The target is the flagellar protein FliT from Gammaproteobacteria, whose residues carry no prefix: MSVIPASFTSLVRTRRSLEKAYQSGDWESVREVDVLLGDCLNRAFDDSDRDTTVLIEELEKVLRLYANIVSTLPVQGVAADLKIGNTLQNNPPLD

The starting antibody Fv, numbered sequentially along its heavy (H:) and light (L:) chains, is: VH: QVQLQQSGPRLVRPSQTLSLTCAISGDSVTKSTYAWSWIRQSPSRGLEWLGRTSYRSRWRNDYAVSVKSRITVNPDTSRNQFTLQLNSVTPEDTALYYCARDNLVKDALDIWGQGTLVTVSS VL: QSALTQPASVSGSPGQSITISCTGTSSDNDDEAMFSWYQQHPDKAPKVLLYENSSRASGVSSRFSGSKSGNTASLTISGLQAEDQADYHCSSGPFDSPRVFGGGTKLTVL

Modelled complex:
């Protein structure tokens, strides 16, 4: 029996898709996956079966990826348009 | 309650364009969690996903390789519907066509239309 | 990945348990691969039974359960009933890939 919730697996899969889009320079896919990643984050943090330690580790990977994305792109729009910012500013309800 | 209602002609001649419409009630074609798919079913091929349209910052279309050169899926936000166009049909395109809502977070087709049997014959 | 393999048919008697397999290719051995299952009665649209390998859709009996091991997903129906006689389809389709279906399995309840 898996102790890993499906919501966490979806989050990891979506982060990897974002990373692939970023590494290939596909900025429209970066914007599209960002929207879906926000939905996945909300679902994963709302899951009563969540493993908070593992989820925080994944959030750290997400944050590092967005730091890379922001540092690569012009300041002007793309990073400001990413929905992940709202999720990160609100800090997932871990406390 | 979300429902998908299909409409369109049931008989199409070879070399013509098959065109079907799926009307959405209880949800929005622009909702970012979802994509809106077309699937067909025949005795020889079973269920075959054809393509989908979705909106996440922009409209994106994804199509099955087998039909990619002939297919278009178009959203219509003003009527809250989406359409299938399949060009240059042959009798092998005779099938029961379904529209379905694709939940992109859960990876599942969770709402289906009633189906439209389309016959391609001369 | 394009092909999912299901048995063409399975059968069972009322009260028994049956399992329907759905096998992808070796590239579907990904721990993140997720399969969904659909039940289709004659002349009806498919309806989702399971998603994310083992999660039941709303209103689906706990007699339906699912699992995945390697590249193989399994649907198990316990306490088989006459109304379970239907076609069963598996599918996989992450948002960044084309969706594929298995060939379908006809379940006969004897």
């Amino acid at each position: 029996m898996s102790v890993i919730p499906a919501s966490f697996t979806s989050l990891v899969r979506t982060r990897r898709s974002l990373e692939k889009a970023y590494q290939s320079g596909d900025w429209e896919s970066v914007r599209e996956v960002d929207v879906l990643l926000g939905d996945c984050l909300n679902r994963a943090f709302d899951d009563s079966d969540r493993d908070t330690t593992v989820l925080i580790e994944e959030l750290e990977k997400v944050l590092r990826l967005y730091a890379n994305i922001v540092s690569t792109l012009p300041v002007q729009g793309v990073a400001a348009d990413l929905k992940i910012g709202n999720t990160l500013q609100n800090n997932p309800p871990l406390d | 309650q979300v429902q998908l209602q299909q409409s369109g002609p049931r008989l199409v001649r070879p070399s013509q364009t098959l065109s079907l419409t799926c009307a959405i009630s209880g949800d929005s074609v622009t909702k970012s969690t979802y994509a809106w798919s077309w699937i067909r079913q025949s005795p020889s091929r079973g269920l075959e996903w054809l393509g989908r349209t979705s909106y996440r910052s922009r409209w994106r279309n994804d199509y099955a390789v087998s039909v990619k050169s002939r297919i278009t899926v178009n959203p219509d936000t003003s009527r809250n519907q989406f359409t299938l166009q399949l060009n240059s049909v042959t009798p092998e395109d005779t099938a029961l066509y379904y529209c379905a809502r694709d939940n992109l977070v859960k990876d599942a087709l969770d709402i289906w239309g009633q189906g439209t049997l389309v016959t391609v014959s001369s | 990945q394009s092909a999912l393999t299901q048995p063409a048919s399975v059968s069972g008697s009322p009260g028994q348990s049956i399992t329907i397999s759905c096998t992808g290719t070796s590239s579907d051995n990904d721990d993140e691969a997720m399969f969904s299952w659909y039940q289709q009665h004659p002349d009806k649209a498919p309806k989702v039974l399971l998603y994310e390998n083992s999660s039941r859709a709303s209103g689906v009996s706990s007699r339906f359960s699912g699992s995945k091991s390697g590249n193989t997903a399994s649907l198990t129906i316990s306490g088989l009933q006459a109304e379970d006689q239907a076609d069963y389809h598996c599918s996989s389709g992450p948002f960044d890939s084309p969706r594929v279906f298995g060939g379908g399995t006809k379940l006969t309840v004897l």

All structures here are predicted, and every effect on binding comes from a computed interface score rather than an experiment.

What happens if the starting design, our first baseline, takes the swaps H:Arg60His, H:Val105Phe and L:Met34Gln?

Result: Computed binding goes down sharply. In the baseline, H:Arg60 forms a salt bridge with Glu32, H:Val105 touches Cys40 and makes a backbone hydrogen bond to Ser10, and L:Met34 rests against Ala6 and Thr9. The candidate cannot be placed reliably on FliT, and no single swap can be blamed.

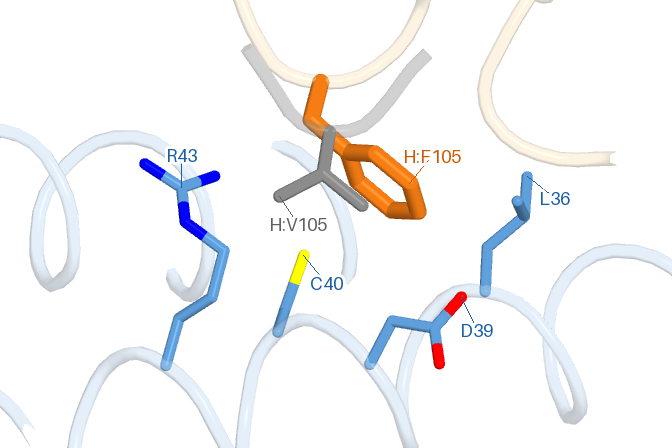
H:Val105Phe near Leu36, Asp39, Cys40 and Arg43, with the old side chain gray, the new one orange and target residues blue. Here and below, any dashes link polar atoms that lie close in one sampled model; the discussion ignores those that don't recur across predictions.

How about H:Lys31Ser, H:Asn103Asp and L:Asn29Asp?

Result: The modelled interaction is essentially unchanged, and the baseline stays. The binder becomes more negative, but none of these loop positions holds a lasting contact with FliT before or after, which may be why little happens.

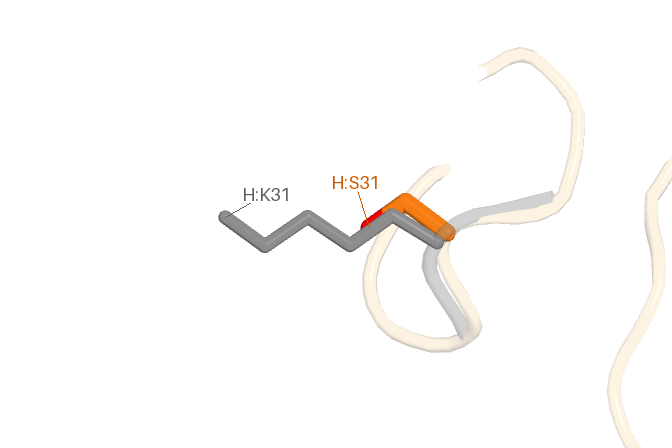
H:Lys31Ser, with no target residue near enough to draw.

What would you expect from H:Leu104Val, L:Pro94Glu and L:Phe95Gln?

Result: A large predicted loss. In the baseline's CDR3 loops, H:Leu104 meets Leu36, L:Pro94 grazes Arg13, and L:Phe95 lies across Thr14, Ser17, Val33 and Leu36. The new contacts are uncertain, but a shorter valine and a polar glutamine would plausibly cover this partly hydrophobic patch less well.

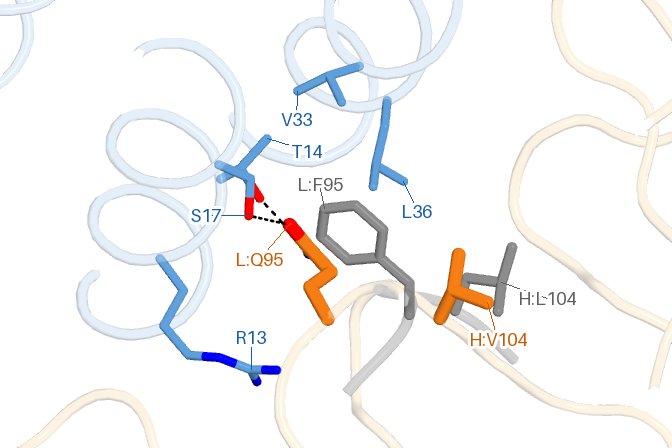
L:Phe95Gln and H:Leu104Val beside Arg13, Thr14, Ser17, Val33 and Leu36.

And H:Val105Pro alone, in CDR-H3?

Result: This candidate is less likely to bind, by the model. Proline restricts the backbone and lacks an amide hydrogen, so it might disturb the loop's hydrogen bond to Ser10 and its fit against Cys40. No dependable structure emerges to confirm that.

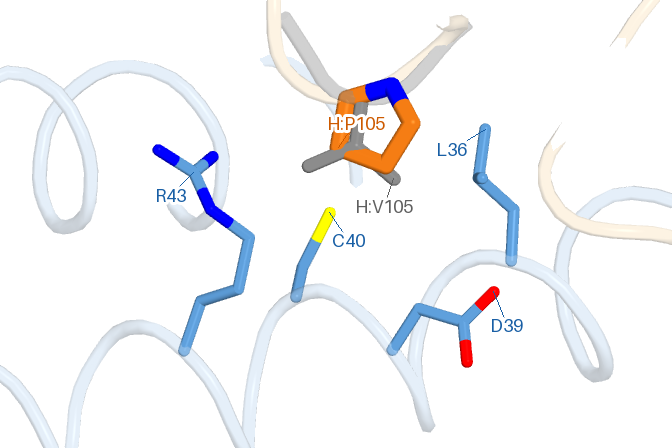
H:Val105Pro with Leu36, Asp39, Cys40 and Arg43.

Where do H:Val105Ile, H:Lys106Ala and L:Asp96Tyr lead?

Result: The modelled interaction gets weaker. Alanine removes most of the side chain that lay against Arg43, tyrosine replaces a hydrogen-bond partner of Ser17, and isoleucine adds bulk near Cys40. With the new arrangement unresolved, any of these could matter.

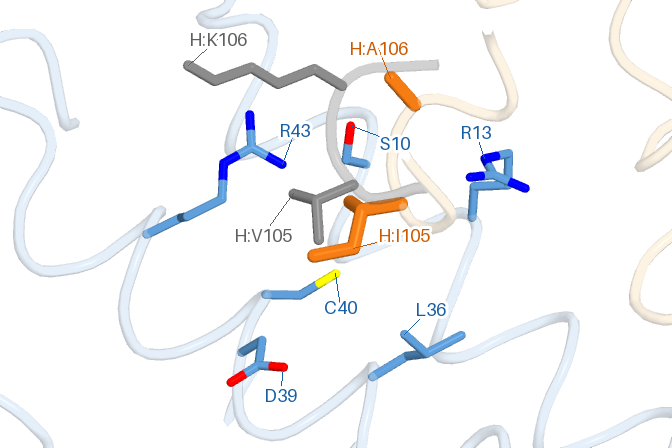
H:Val105Ile and H:Lys106Ala amid Ser10, Arg13, Leu36, Asp39, Cys40 and Arg43.

What does L:Met34Glu do by itself in CDR-L1?

Result: The candidate is far inferior by the score. Methionine offers Ala6 and Thr9 a flexible, nonpolar surface. Glutamate's placement is uncertain, but burying a charge against these uncharged residues would probably be costly.

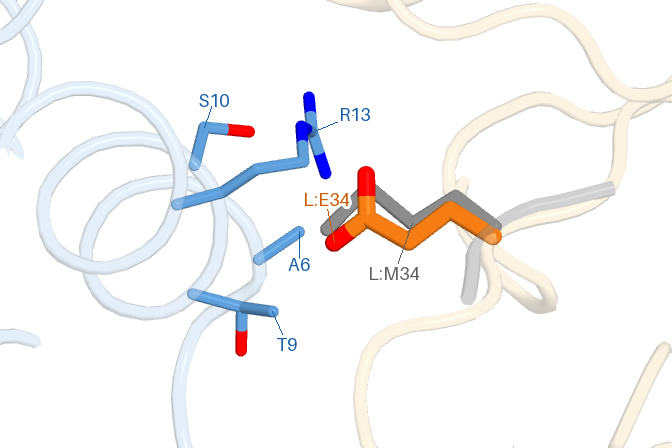
L:Met34Glu next to Ala6, Thr9, Ser10 and Arg13.

Suppose we combine H:Arg58Lys, H:Leu104Tyr and L:Phe95Leu?

Result: Computed binding goes down steeply. H:Arg58 pairs with both Glu28 and Glu32, and lysine keeps its charge but not its forked head. The other swaps reshape both side chains at the CDR3 contact with Leu36. Shape may therefore matter as well as chemical class, though no trustworthy complex is available to check.

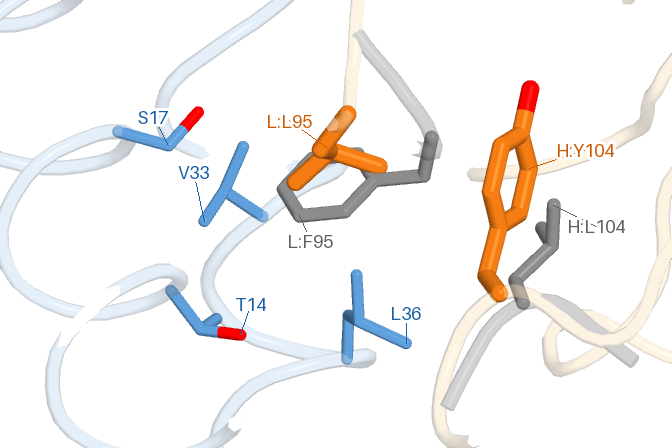
L:Phe95Leu and H:Leu104Tyr with Thr14, Ser17, Val33 and Leu36.

What if the only swap is L:Phe95Gly?

Result: The predicted loss is large. Glycine removes the ring spanning Thr14, Ser17, Val33 and Leu36, and may loosen CDR-L3 too. Although the candidate finds no clear placement, this isolated swap suggests that the phenylalanine is an anchor.

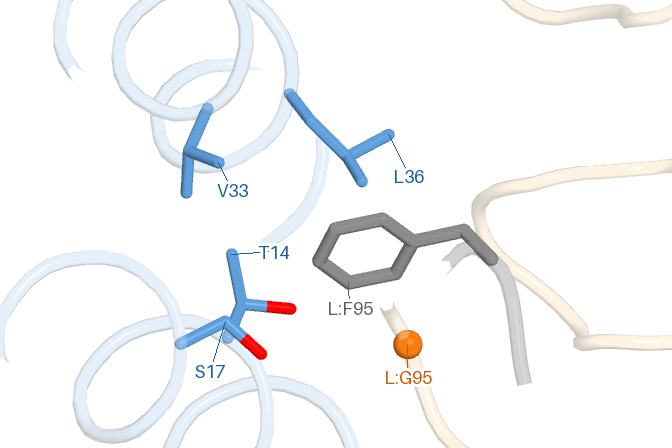
L:Phe95Gly opposite Thr14, Ser17, Val33 and Leu36.

How do L:Asn29Asp, L:Glu32Leu and L:Pro94Phe fare?

Result: Computed binding goes up, and all three enter the baseline. L:Glu32 touched Arg13 and formed a salt bridge with Arg16; leucine lies more broadly against Thr9, Val12 and both arginines. L:Asp29 now supplies a bridge to Arg16, while L:Phe94 leans on Arg13, which proline only brushed. L:Gly93 adds a backbone hydrogen bond to Arg13.

Broader nonpolar contact with charge pairing preserved may explain the gain, though the swaps are not separated. It comes despite lost links from H:Thr33 to Asp39, H:Val105 to Cys40 and H:Asp107 to Arg13.

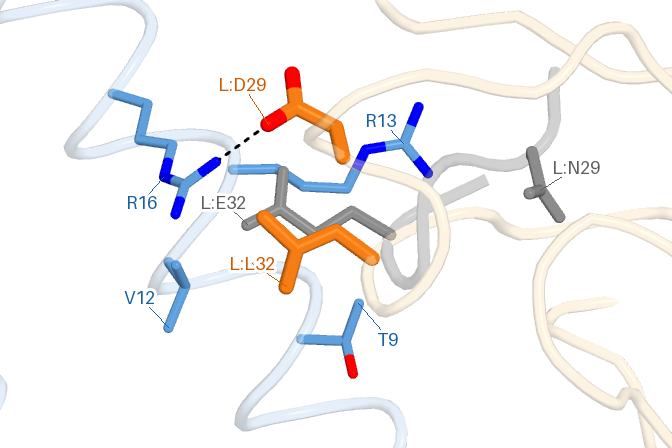
L:Glu32Leu and L:Asn29Asp near Thr9, Val12, Arg13 and Arg16.

What follows from H:Ser32Val, H:Ala108Asn and L:Phe35Val?

Result: The candidate is superior by the score and becomes the baseline. In CDR-H1, valine settles against Val35, a nonpolar partner that serine hardly reached. The other two positions make no lasting target contact, though they could act indirectly. H:Val105 trades Arg43 for Leu36 and Cys40, and the charge of H:Lys106 comes close to Arg43. L:Asp29 loses its bridge to Arg16, and L:Met34 a contact with Arg13.

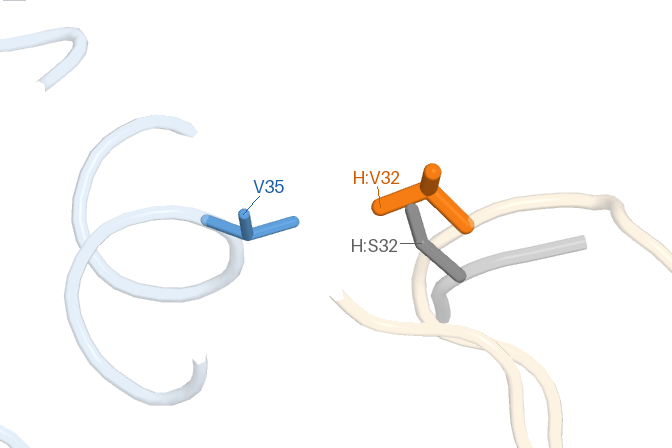
H:Ser32Val beside Val35.

Which way do H:Asn103Asp, L:Met34Leu and L:Phe95His move things?

Result: They bring a predicted loss. Leucine keeps Thr9 but gives up Ala6, and histidine keeps Val33 and Leu36 but gives up Thr14 and Ser17. H:Asp103 stays out of contact, while H:Val105 exchanges Ser10, Leu36 and Cys40 for Asp39. Reduced coverage of the target's helices is a likely cause.

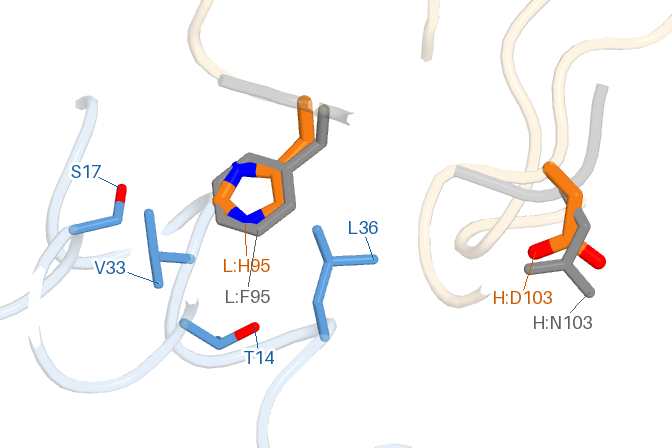
L:Phe95His and H:Asn103Asp, shown with Thr14, Ser17, Val33 and Leu36.

What about H:Ser57Phe alone, in CDR-H2?

Result: The modelled interaction gets weaker. Serine only skims Arg31, Glu32 and Val35, whereas phenylalanine presses against Arg31 and Val35. The contacts do not explain this outcome, and added packing evidently guarantees nothing.

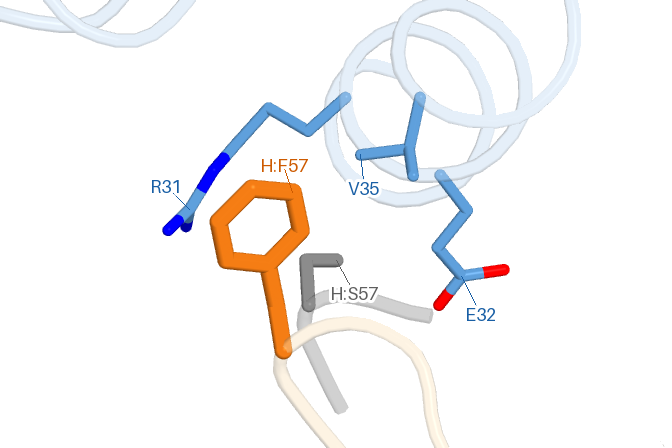
H:Ser57Phe near Arg31, Glu32 and Val35.

How would you judge H:Arg60Ser, L:Phe95Ser and L:Asp96Tyr together?

Result: By the model, this candidate is much less likely to bind. It gives up an arginine paired with Glu32, the ring over Val33 and Leu36, and the aspartate facing Ser17. Its position on FliT is unclear, but the outcome fits the earlier sensitivity of L:Phe95.

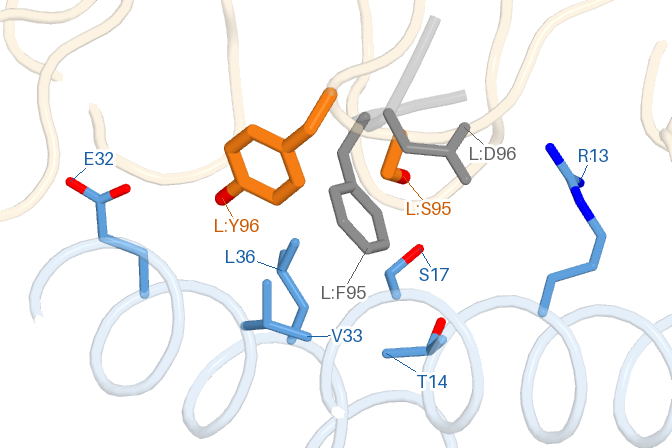
L:Asp96Tyr and L:Phe95Ser with Arg13, Thr14, Ser17, Glu32, Val33 and Leu36.

And H:Arg60His, L:Ala33Arg and L:Glu52Val?

Result: Computed binding goes far down. H:Arg60 and L:Glu52 are salt-bridge partners of Glu32 and Arg43, respectively, and the new arginine replaces an alanine just within reach of positive Arg13. Poorer charge matching is a reasonable inference, without a reliable structure to support it.

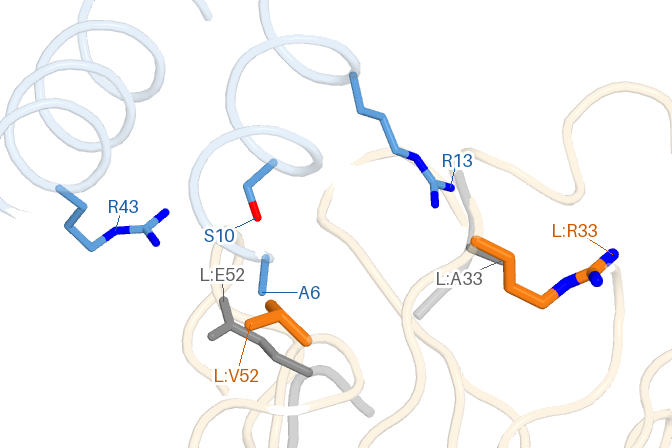
L:Glu52Val and L:Ala33Arg near Ala6, Ser10, Arg13 and Arg43.

What does L:Ser97Arg do on its own in CDR-L3?

Result: The modelled interaction gets stronger, and the swap joins the baseline. Serine had no lasting contact, and arginine sits near Arg13, where like charges should repel. Elsewhere, the backbone hydrogen bond from L:Gly93 to Arg13 shows up again, and H:Val105 leaves Leu36. The benefit may be indirect, since the arginine's own contact does not explain it.

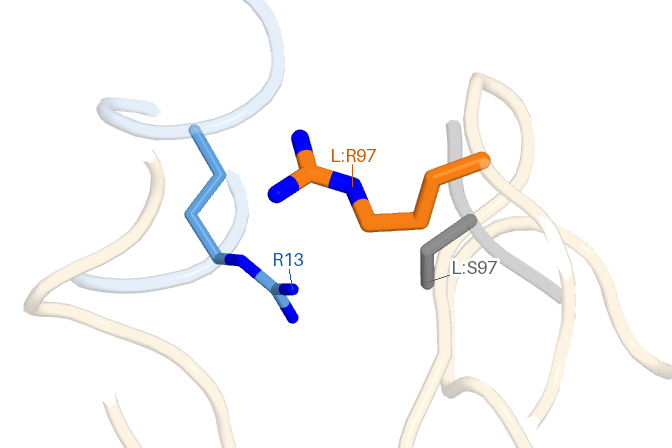
L:Ser97Arg beside Arg13.

What comes of H:Ser57Tyr, L:Asp31Tyr and L:Met34Leu?

Result: This candidate is markedly inferior by the score. H:Tyr57 reaches Arg31 and L:Leu34 retains Ala6 and Thr9, but L:Tyr31 offers nothing in place of the aspartate's bridge to Arg16. L:Asp30 also loses its bridge to Arg13. Those missing charge pairs probably contribute.

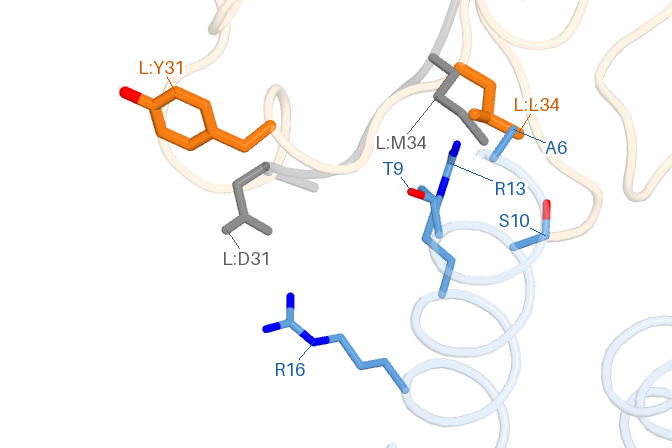
L:Met34Leu and L:Asp31Tyr with Ala6, Thr9, Ser10, Arg13 and Arg16.

How do H:Lys106Asp, L:Asp30Trp and L:Met34Gln turn out?

Result: A large predicted loss. H:Asp106 turns a like-charge encounter with Arg43 into a salt bridge, but tryptophan forfeits the bridge to Arg13, and glutamine trades contact with Ala6 and Thr9 for a hydrogen bond to Ser10. Links from L:Asp31 to Arg16, L:Gly93 to Arg13 and H:Arg60 to Ser29 also vanish. These losses seem to outweigh the new bridge and some added packing elsewhere.

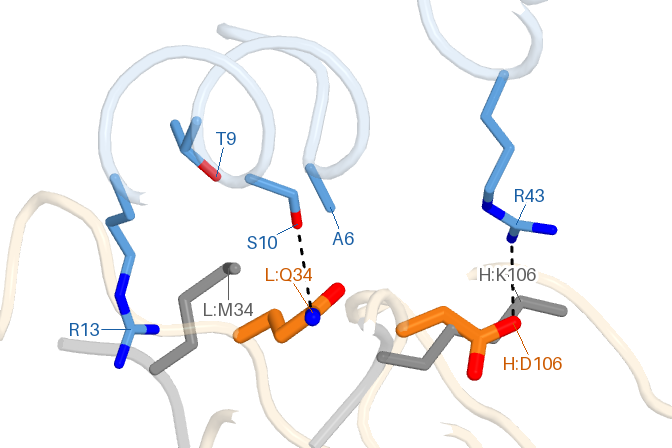
L:Met34Gln and H:Lys106Asp near Ala6, Thr9, Ser10, Arg13 and Arg43.

The best design carries H:Ser32Val, H:Ala108Asn, L:Asn29Asp, L:Glu32Leu, L:Phe35Val, L:Pro94Phe and L:Ser97Arg. It is far superior to the start by the score, and its interface is predicted with moderate confidence.

Its sequence is: VH: QVQLQQSGPRLVRPSQTLSLTCAISGDSVTKVTYAWSWIRQSPSRGLEWLGRTSYRSRWRNDYAVSVKSRITVNPDTSRNQFTLQLNSVTPEDTALYYCARDNLVKDNLDIWGQGTLVTVSS VL: QSALTQPASVSGSPGQSITISCTGTSSDDDDLAMVSWYQQHPDKAPKVLLYENSSRASGVSSRFSGSKSGNTASLTISGLQAEDQADYHCSSGFFDRPRVFGGGTKLTVL

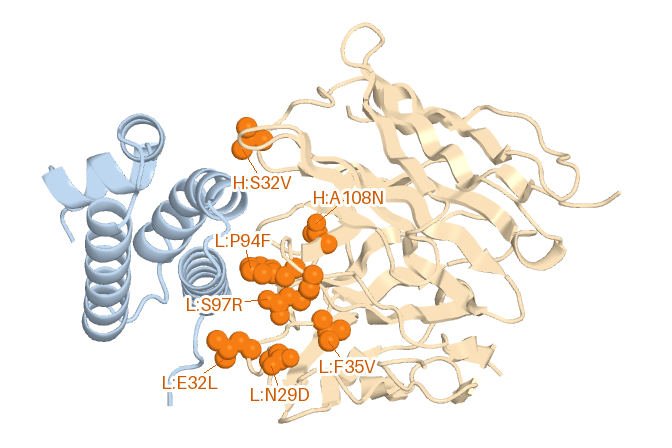
The whole final complex, with FliT pale blue, the binder pale orange and side chains that differ from the start as orange spheres.

So what does FliT want from a binder? The predictions favor a nonpolar core, with L:Phe95 over Val33 and Leu36, H:Leu104 at Leu36, H:Val105 at Cys40, and L:Met34 against Ala6 and Thr9. On the evidence of combined swaps, they also favor hydrophobic side chains at L:32 and L:94 around Arg13, and at H:32 against Val35.

Around that core, they favor matched charges: H:Arg58 and H:Arg60 facing Glu28 and Glu32, L:Asp30 and L:Asp31 facing Arg13 and Arg16, and L:Glu52 facing Arg43. L:Asp96 adds a hydrogen bond to Ser17, and L:Arg97 is favored despite its positive neighbor on the target.

The single swaps argue, by the model, against removing the ring at L:95, placing an acid at L:34, putting proline at H:105 or adding a bulky aromatic at H:57. The combined swaps also caution against sacrificing established salt bridges for new contacts elsewhere.